The target is Radial spoke head 1 from Thoracicalcarea, possibly a single domain of it: MIEQRPGEKTGEAEFHFPNGDSYSGGYKIWPEEKIKSYGIMRHGEGTYTTQDGGRYSGDWMEDCLEGQVTIQYPDGSSFEGTLQDGHYSGPGRYRFPDGSYFEGSFVGSQVTGQGIWVDAEGQQWRGEFAPDKALSLRFKHNL

The starting design is a 64-residue minibinder: NEEIAEKLEELFEELFEKLMEIYMEFKEKSGGNPENSAKILDEFFKEMHKLFKEYKEEVKKILQ

Backbone model:
Amino acid sequence: MIEQRPGEKTGEAEFHFPNGDSYSGGYKIWPEEKIKSYGIMRHGEGTYTTQDGGRYSGDWMEDCLEGQVTIQYPDGSSFEGTLQDGHYSGPGRYRFPDGSYFEGSFVGSQVTGQGIWVDAEGQQWRGEFAPDKALSLRFKHNL
Amino acid sequence: NEEIAEKLEELFEELFEKLMEIYMEFKEKSGGNPENSAKILDEFFKEMHKLFKEYKEEVKKILQ
């Protein structure tokens, strides 16, 4: 649970940073009297956009993504999934630039259990994964 | 056929070794800054995709 700071306020805005990145979405802001300044963090629904075109969208909790997340990479690949306590957790899908994709489950940021690779021709390859090894990958016809 | 099964086992072992290196790196670097974690995730899946395509091509050669 995140505790509210004295003088804390929330809002929504668009920010442009010196490194060329930007953020559009929710934020928290509060006074920090020791440095005669303000603390600020991404908080709420928002999208962080990098200079090279990456996009990280979802629910921000004090500068960290939590829950449902969507990531678009500069090369056109993308990820949809869930973060819990800074780790990928639960169902996730990663789409490659050629249109193929992998769908599987995460535990502690590791792909675990059954996953499916759908290749660029639409053919399915079922795999099984364990924390310390990949077990198999088999071609499976579409039904 | 036993020769085909042996070739697939060798390919699987080679892919497994490469995937383990990727898992270990991903495990060590995951967490913290979301942007950094996302870049590491991208690297993992790019390598995994490469291995999947290699495996697919070898299976096609063996099965015609």

All structures and binding effects here are model predictions, so experiments might show something different.

## Variant 1: position 38

Asparagine in place of Ala38 is predicted to impair binding severely. In the starting design, our first template, this helix 2 alanine sits against the target's Tyr56 and Ile71. The variant cannot be placed reliably, suggesting that a larger, polar group fits poorly here.

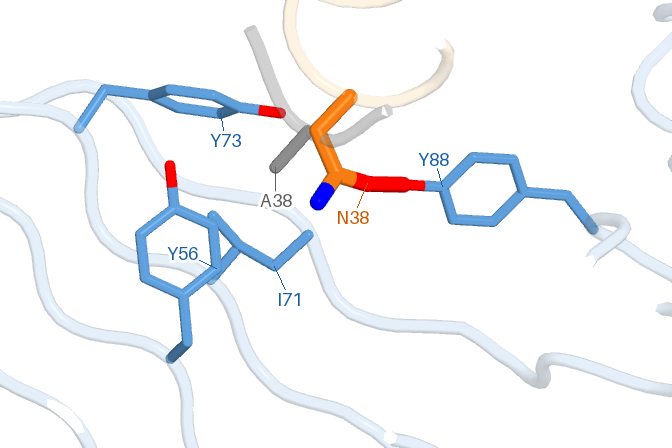
Asparagine (orange) in place of Ala38 (gray), near target Tyr56, Ile71 and Tyr73 (blue). Here and below, any dashes link polar atoms that lie close in one sampled model; the description keeps to bonds found in a majority of the models.

## Variant 2: position 45

With leucine in place of Phe45, predicted binding is greatly reduced. The helix 2 phenylalanine nestles among the target's Tyr94, Phe96, Phe102 and Phe106. Leucine yields no dependable complex, perhaps because it cannot fill this aromatic pocket.

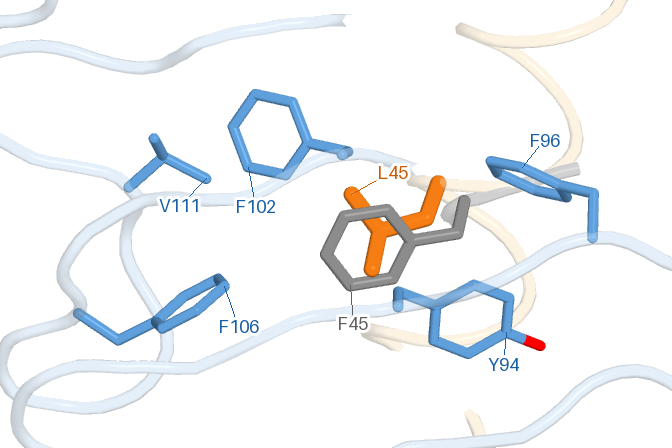
Leucine in place of Phe45, near target Tyr94, Phe96 and Phe102.

## Variant 3: positions 12, 41, 45 and 56

This variant puts methionine in place of Phe12, leucine in place of Phe45, and glutamine in place of both Leu41 and Lys56. It comes out behind in the prediction. The binder shifts, taking Leu45 out of the aromatic pocket toward target Ile71, Leu83 and Tyr88. Neutral Gln56 gives up salt bridges to target Asp119 and Glu121. Either loss could contribute.

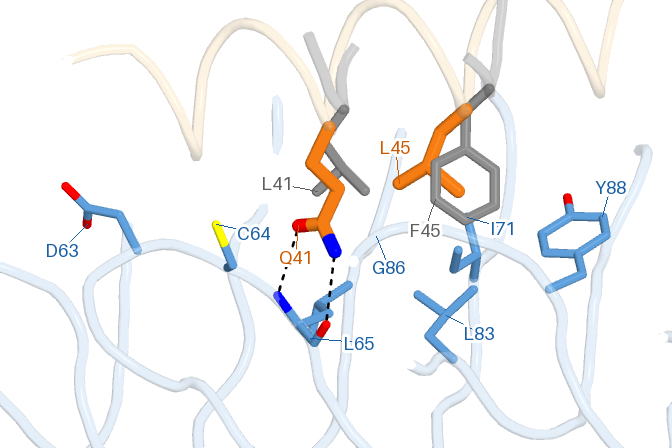
Leu45 and Gln41 near target Leu65 and Tyr88, with the old binder overlaid on the new pose.

## Variant 4: position 45

Tyrosine in place of Phe45 leaves predicted binding essentially unchanged, and the template stays. The ring still meets target Tyr94, Phe102 and Phe106, trading Phe96 for Phe79. Compared with leucine, this suggests that a large aromatic ring is what matters.

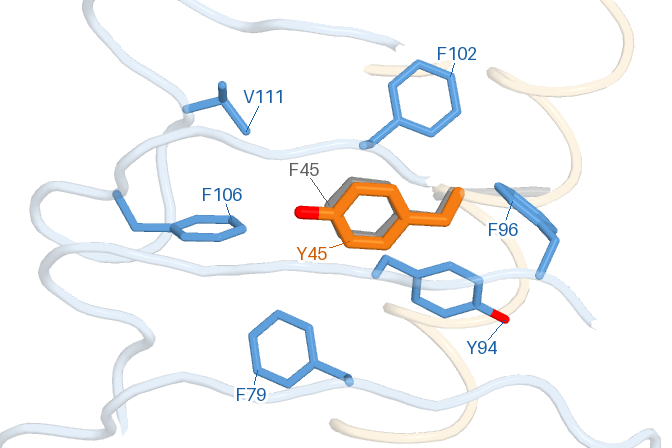
Tyrosine in place of Phe45, near target Phe79, Tyr94 and Phe102.

## Variant 5: positions 48 and 49

Leucine in place of Met48 and arginine in place of His49 have a strongly negative predicted effect. Met48 originally touches target Phe102, while His49 lies against target Phe96 and Trp117 and hydrogen-bonds to Ser100. Long, charged arginine may suit that site poorly, but no reliable structure emerges and neither swap is tested alone.

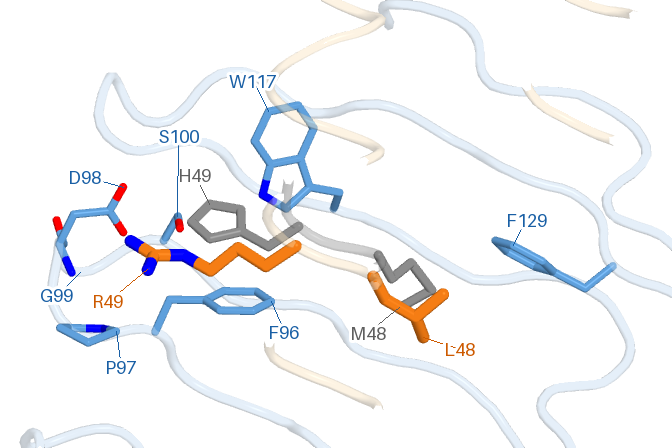
Arg49 and Leu48 overlaid on the template's pose, near target Phe96, Ser100 and Trp117.

## Variant 6: position 16

The variant with tyrosine in place of Phe16 is inferior by the score. This helix 1 ring leaves target Lys133 and Ala134 and hydrogen-bonds to the backbone of Leu135. Meanwhile, helix 2 loses contacts with target Phe102 and Trp117, which may outweigh the new bond.

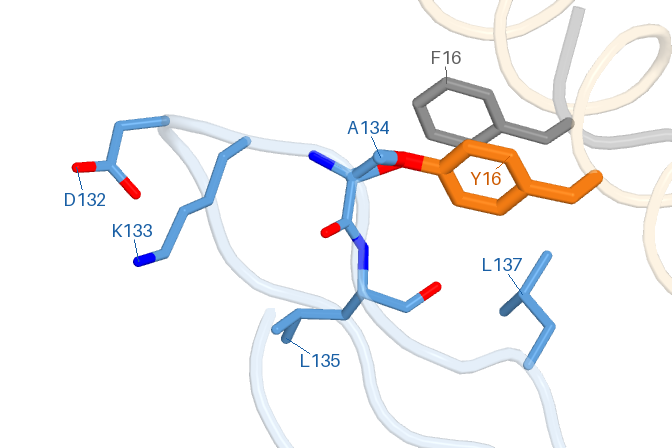
Tyrosine in place of Phe16, near target Lys133, Ala134 and Leu135.

## Variant 7: positions 19, 20, 41 and 42

Here tyrosine stands in place of Leu19, leucine in place of Met20, and lysine in place of both Leu41 and Asp42. Predicted binding is reduced. In a shifted pose, Lys41 exchanges packing against target Phe79, Tyr88 and Phe106 for hydrogen bonds to Gly86 and Ser109, and position 42 loses its bond to target Tyr94. Giving up hydrophobic packing is one plausible cost.

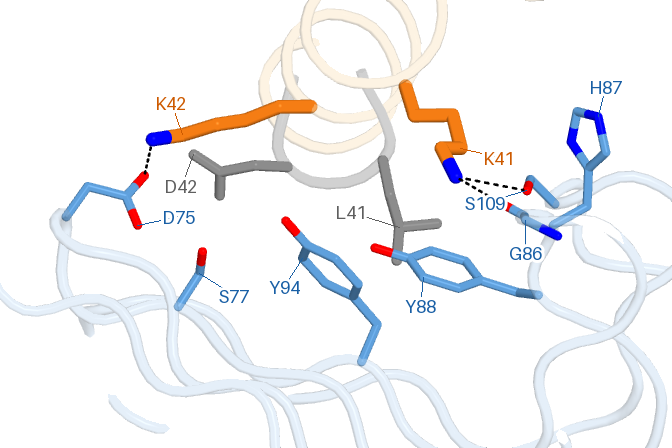
Lysines in place of Leu41 and Asp42, near target Gly86, Tyr94 and Ser109.

## Variant 8: positions 27 and 42

Valine in place of Lys27 and phenylalanine in place of Asp42 are predicted to improve binding, and both enter the template. Val27 makes no lasting contact. Phe42 rests against target Tyr73 and Asp75, and binder His49 gains a hydrogen bond to target Asp98. Replacing an acid with a ring near Asp75 may help, although binder Lys46 loses its salt bridge there and the swaps share the credit.

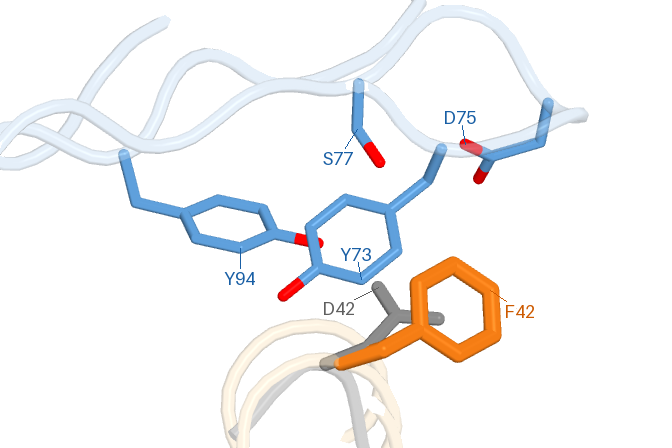
Phenylalanine in place of Asp42, near target Tyr73 and Asp75.

## Variant 9: positions 34, 35, 49 and 56

The swaps are valine in place of Pro34, serine in place of Glu35, methionine in place of His49 and asparagine in place of Lys56. The predicted effect is strongly negative, with no trustworthy pose. They remove the side chains that form salt bridges to target Arg42, Asp119 and Glu121 and hydrogen bonds to Asp98 and Ser100, probably loosening helix 2 along its length.

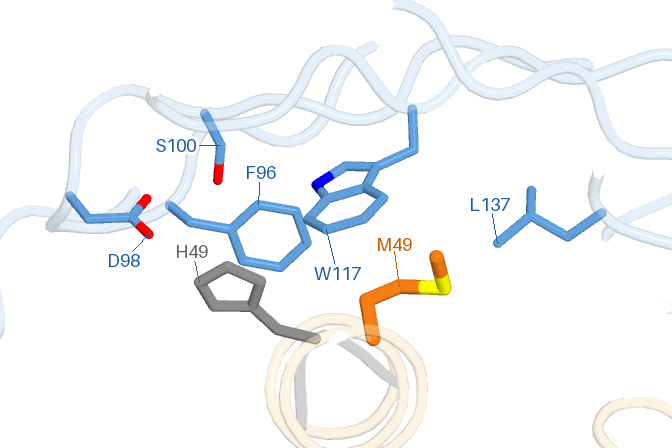
Methionine in place of His49, overlaid on the template's pose near target Asp98 and Ser100.

## Variant 10: positions 13, 35, 38 and 55

With tyrosine in place of Glu13 and leucine in place of Glu35, Ala38 and Tyr55, the design comes out far behind in the prediction. Leu38 finds packing partners, but Leu35 cannot pair with target Arg42, and Leu55 only grazes target Trp125 and Leu137. Weaker anchoring at both ends of helix 2 may be responsible.

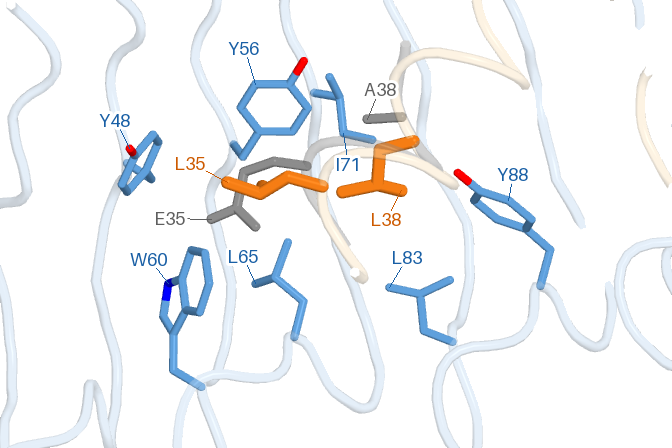
Leucines in place of Ala38 and Glu35, near target Tyr48, Tyr56 and Tyr88.

## Variant 11: positions 23, 42, 45 and 48

This variant has leucine in place of both Tyr23 and Phe42, glutamine in place of Phe45 and phenylalanine in place of Met48. Predicted binding is sharply reduced, and the binder's placement is uncertain. Polar glutamine in the target's aromatic pocket is a natural suspect, though the other swaps may contribute.

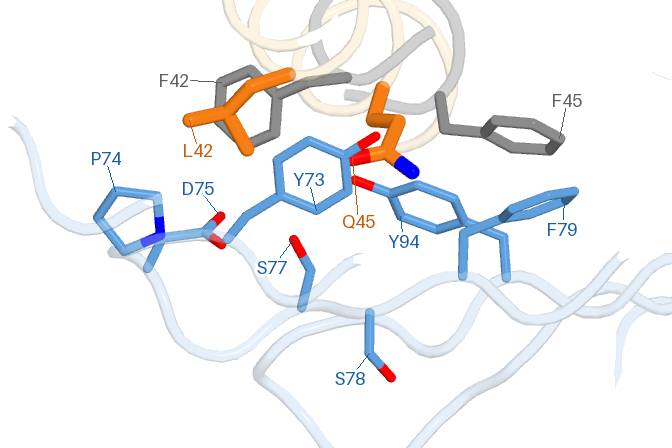
Gln45 and Leu42 overlaid on the template's pose, near target Tyr73, Phe79 and Tyr94.

## Variant 12: positions 24, 41, 52 and 56

Lysine goes in place of Met24, phenylalanine in place of Leu41, tyrosine in place of Phe52 and arginine in place of Lys56. The result is far inferior by the score. In the template, Leu41 meets target Phe79 and Tyr88, while Phe52 and Lys56 both touch target Trp117. Larger replacements might crowd these sites, but there is no convincing complex to check.

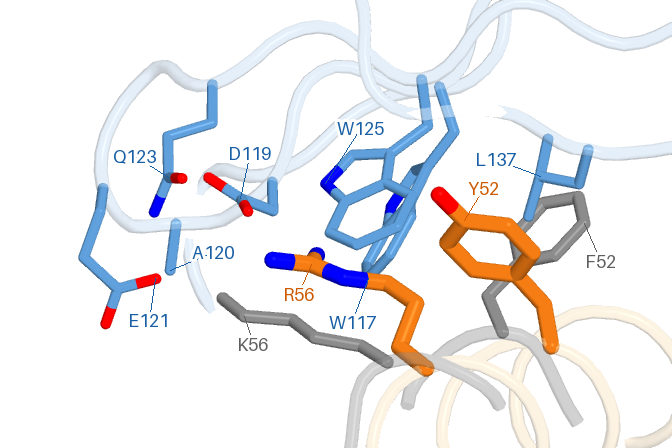
Tyr52 and Arg56 overlaid on the template's pose, near target Trp117, Asp119 and Trp125.

## Variant 13: position 12

Leucine in place of Phe12 has a positive predicted effect and joins the template. The binder repositions, and this helix 1 residue moves from target Ser136 and Leu137 to Trp125. Binder Leu15 also reaches Trp125, and binder Tyr23 meets target Phe129 and Ala130. This packing apparently offsets losses elsewhere, including the salt bridge to target Arg42.

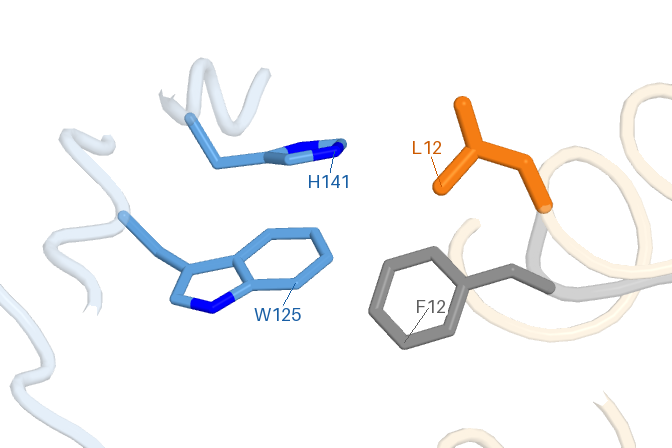
Leucine in place of Phe12 near target Trp125, with the old binder overlaid on the new pose.

## Variant 14: position 52

Methionine in place of Phe52 is predicted to impair binding greatly. The ring touches target Trp117, Trp125 and Phe139, whereas methionine keeps only Trp117 as the pose shifts. In this template, the flexible chain seems a poor substitute for a broad ring.

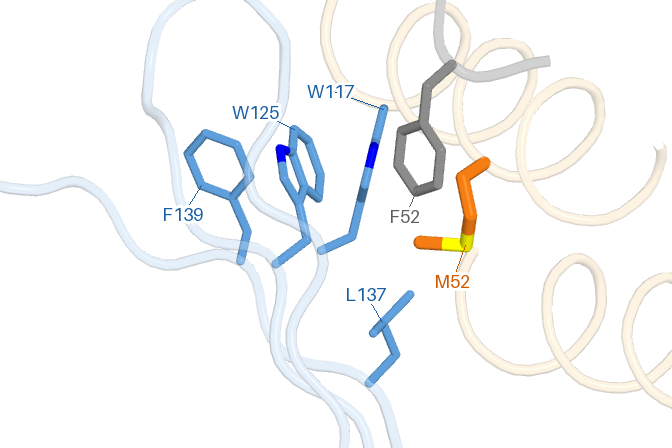
Methionine in place of Phe52, near target Trp117, Trp125 and Phe139.

## Variant 15: positions 26 and 56

Leucine in place of Phe26 with arginine in place of Lys56 comes out far behind in the prediction. The binder moves, and position 26 loses its packing against target Gln110 and Val111. Arg56 retains the salt bridge to target Asp119 but drops the links to Glu121 and Gln123, which may explain part of the decline.

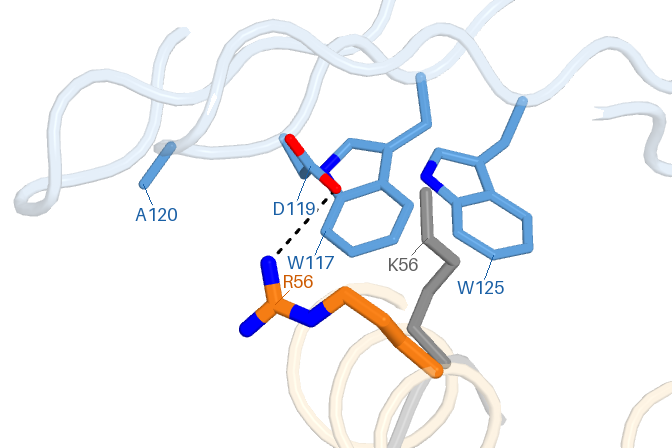
Arginine in place of Lys56 near target Trp117 and Asp119, with the old binder overlaid on the new pose.

## Variant 16: positions 30 and 52

With valine in place of Ser30 and methionine in place of Phe52, predicted binding is reduced. Met52 holds target Trp117 and Phe139 but misses Trp125. Val30, late in helix 1, settles against target Tyr88 and Ser109, possibly softening the penalty seen with methionine alone.

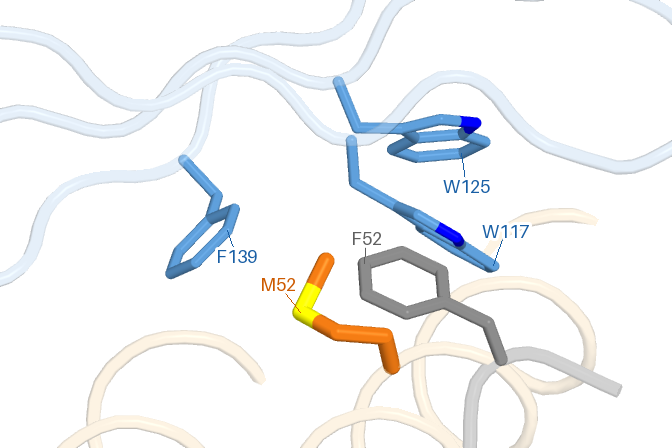
Methionine in place of Phe52, with target Trp117, Trp125 and Phe139.

## Variant 17: positions 20 and 30

Asparagine in place of both Met20 and Ser30 has a large negative predicted effect. Met20 lies against target Ala134 and Leu135, and Ser30 against target Gln110. Both asparagines merely brush the target in an altered pose, suggesting that helix 1 has lost useful packing.

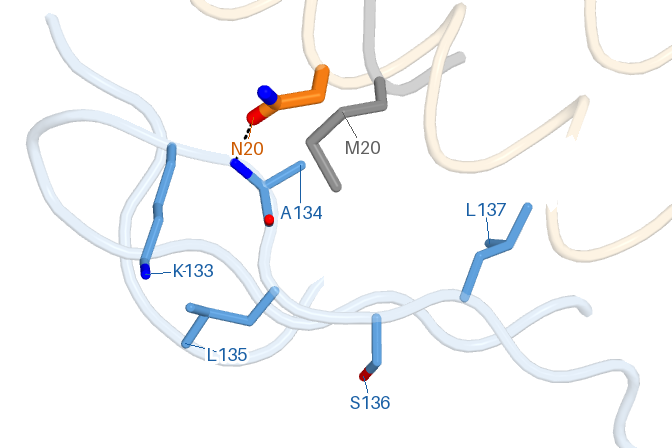
Asparagine in place of Met20, near target Ala134 and Leu135.

## Variant 18: positions 20, 26, 32 and 52

This variant carries isoleucine in place of Met20, aspartate in place of Phe26, asparagine in place of Gly32 and methionine in place of Phe52. Predicted binding is improved, and all four are kept. Ile20 holds target Leu135, Asp26 has no stable partner, and Asn32 in the loop only skims the target.

The binder shifts so that Met52 meets target Phe96 and Trp117, while binder Tyr23 hydrogen-bonds to the backbone of target Ser109. Methionine's effect thus seems to depend on context, though the contacts do not single out a cause. Binder Leu12 and Leu15 leave target Trp125, as in variants 14 to 17, so that loss alone cannot explain those setbacks.

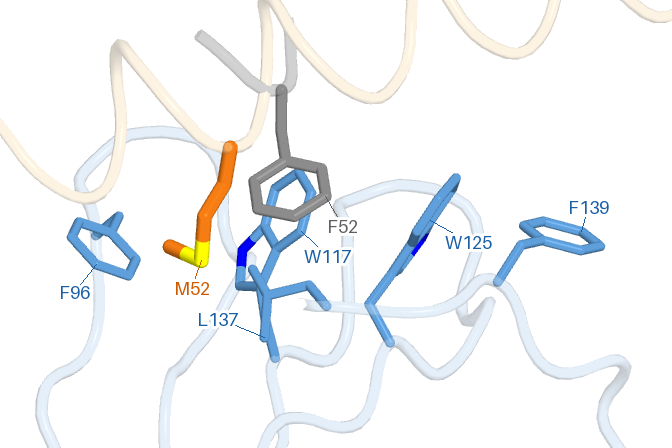
Methionine in place of Phe52, near target Phe96 and Trp117.

Variant 18 is the best overall, far superior to the start by the score, with a confidently modelled interface: NEEIAEKLEELLEELFEKLIEIYMEDVEKSGNNPENSAKILFEFFKEMHKLMKEYKEEVKKILQ

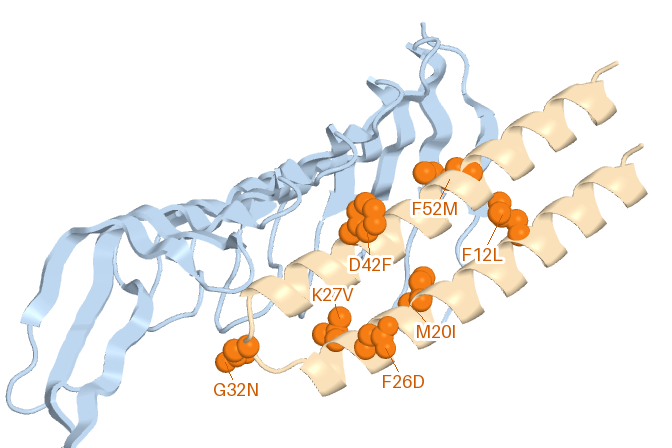
The final complex, with the target pale blue, the binder pale orange and side chains changed from the start as orange spheres.

## What the predictions favor

Helix 2 carries most of the interface, laying nonpolar side chains along the target's aromatic strands. The predictions favor small alanine at binder position 38, leucine at 41 and an aromatic ring at 45. Phenylalanine at 42 is favored together with valine at 27. Position 52 takes a hydrophobic side chain against target Trp117, with methionine coming out ahead only alongside other swaps.

Polar anchors frame this core: binder Glu35 pairs with target Arg42, His49 with target Asp98 and Ser100, and Lys56 with target Asp119 and Glu121. Their value is inferred from combined swaps only. On helix 1, the predictions favor leucine at 12, phenylalanine at 16 and a nonpolar residue at 20.

They argue against asparagine at 38, a nonaromatic residue at 45 and tyrosine at 16, and, less directly, against polar residues at 41 or removing several polar anchors at once.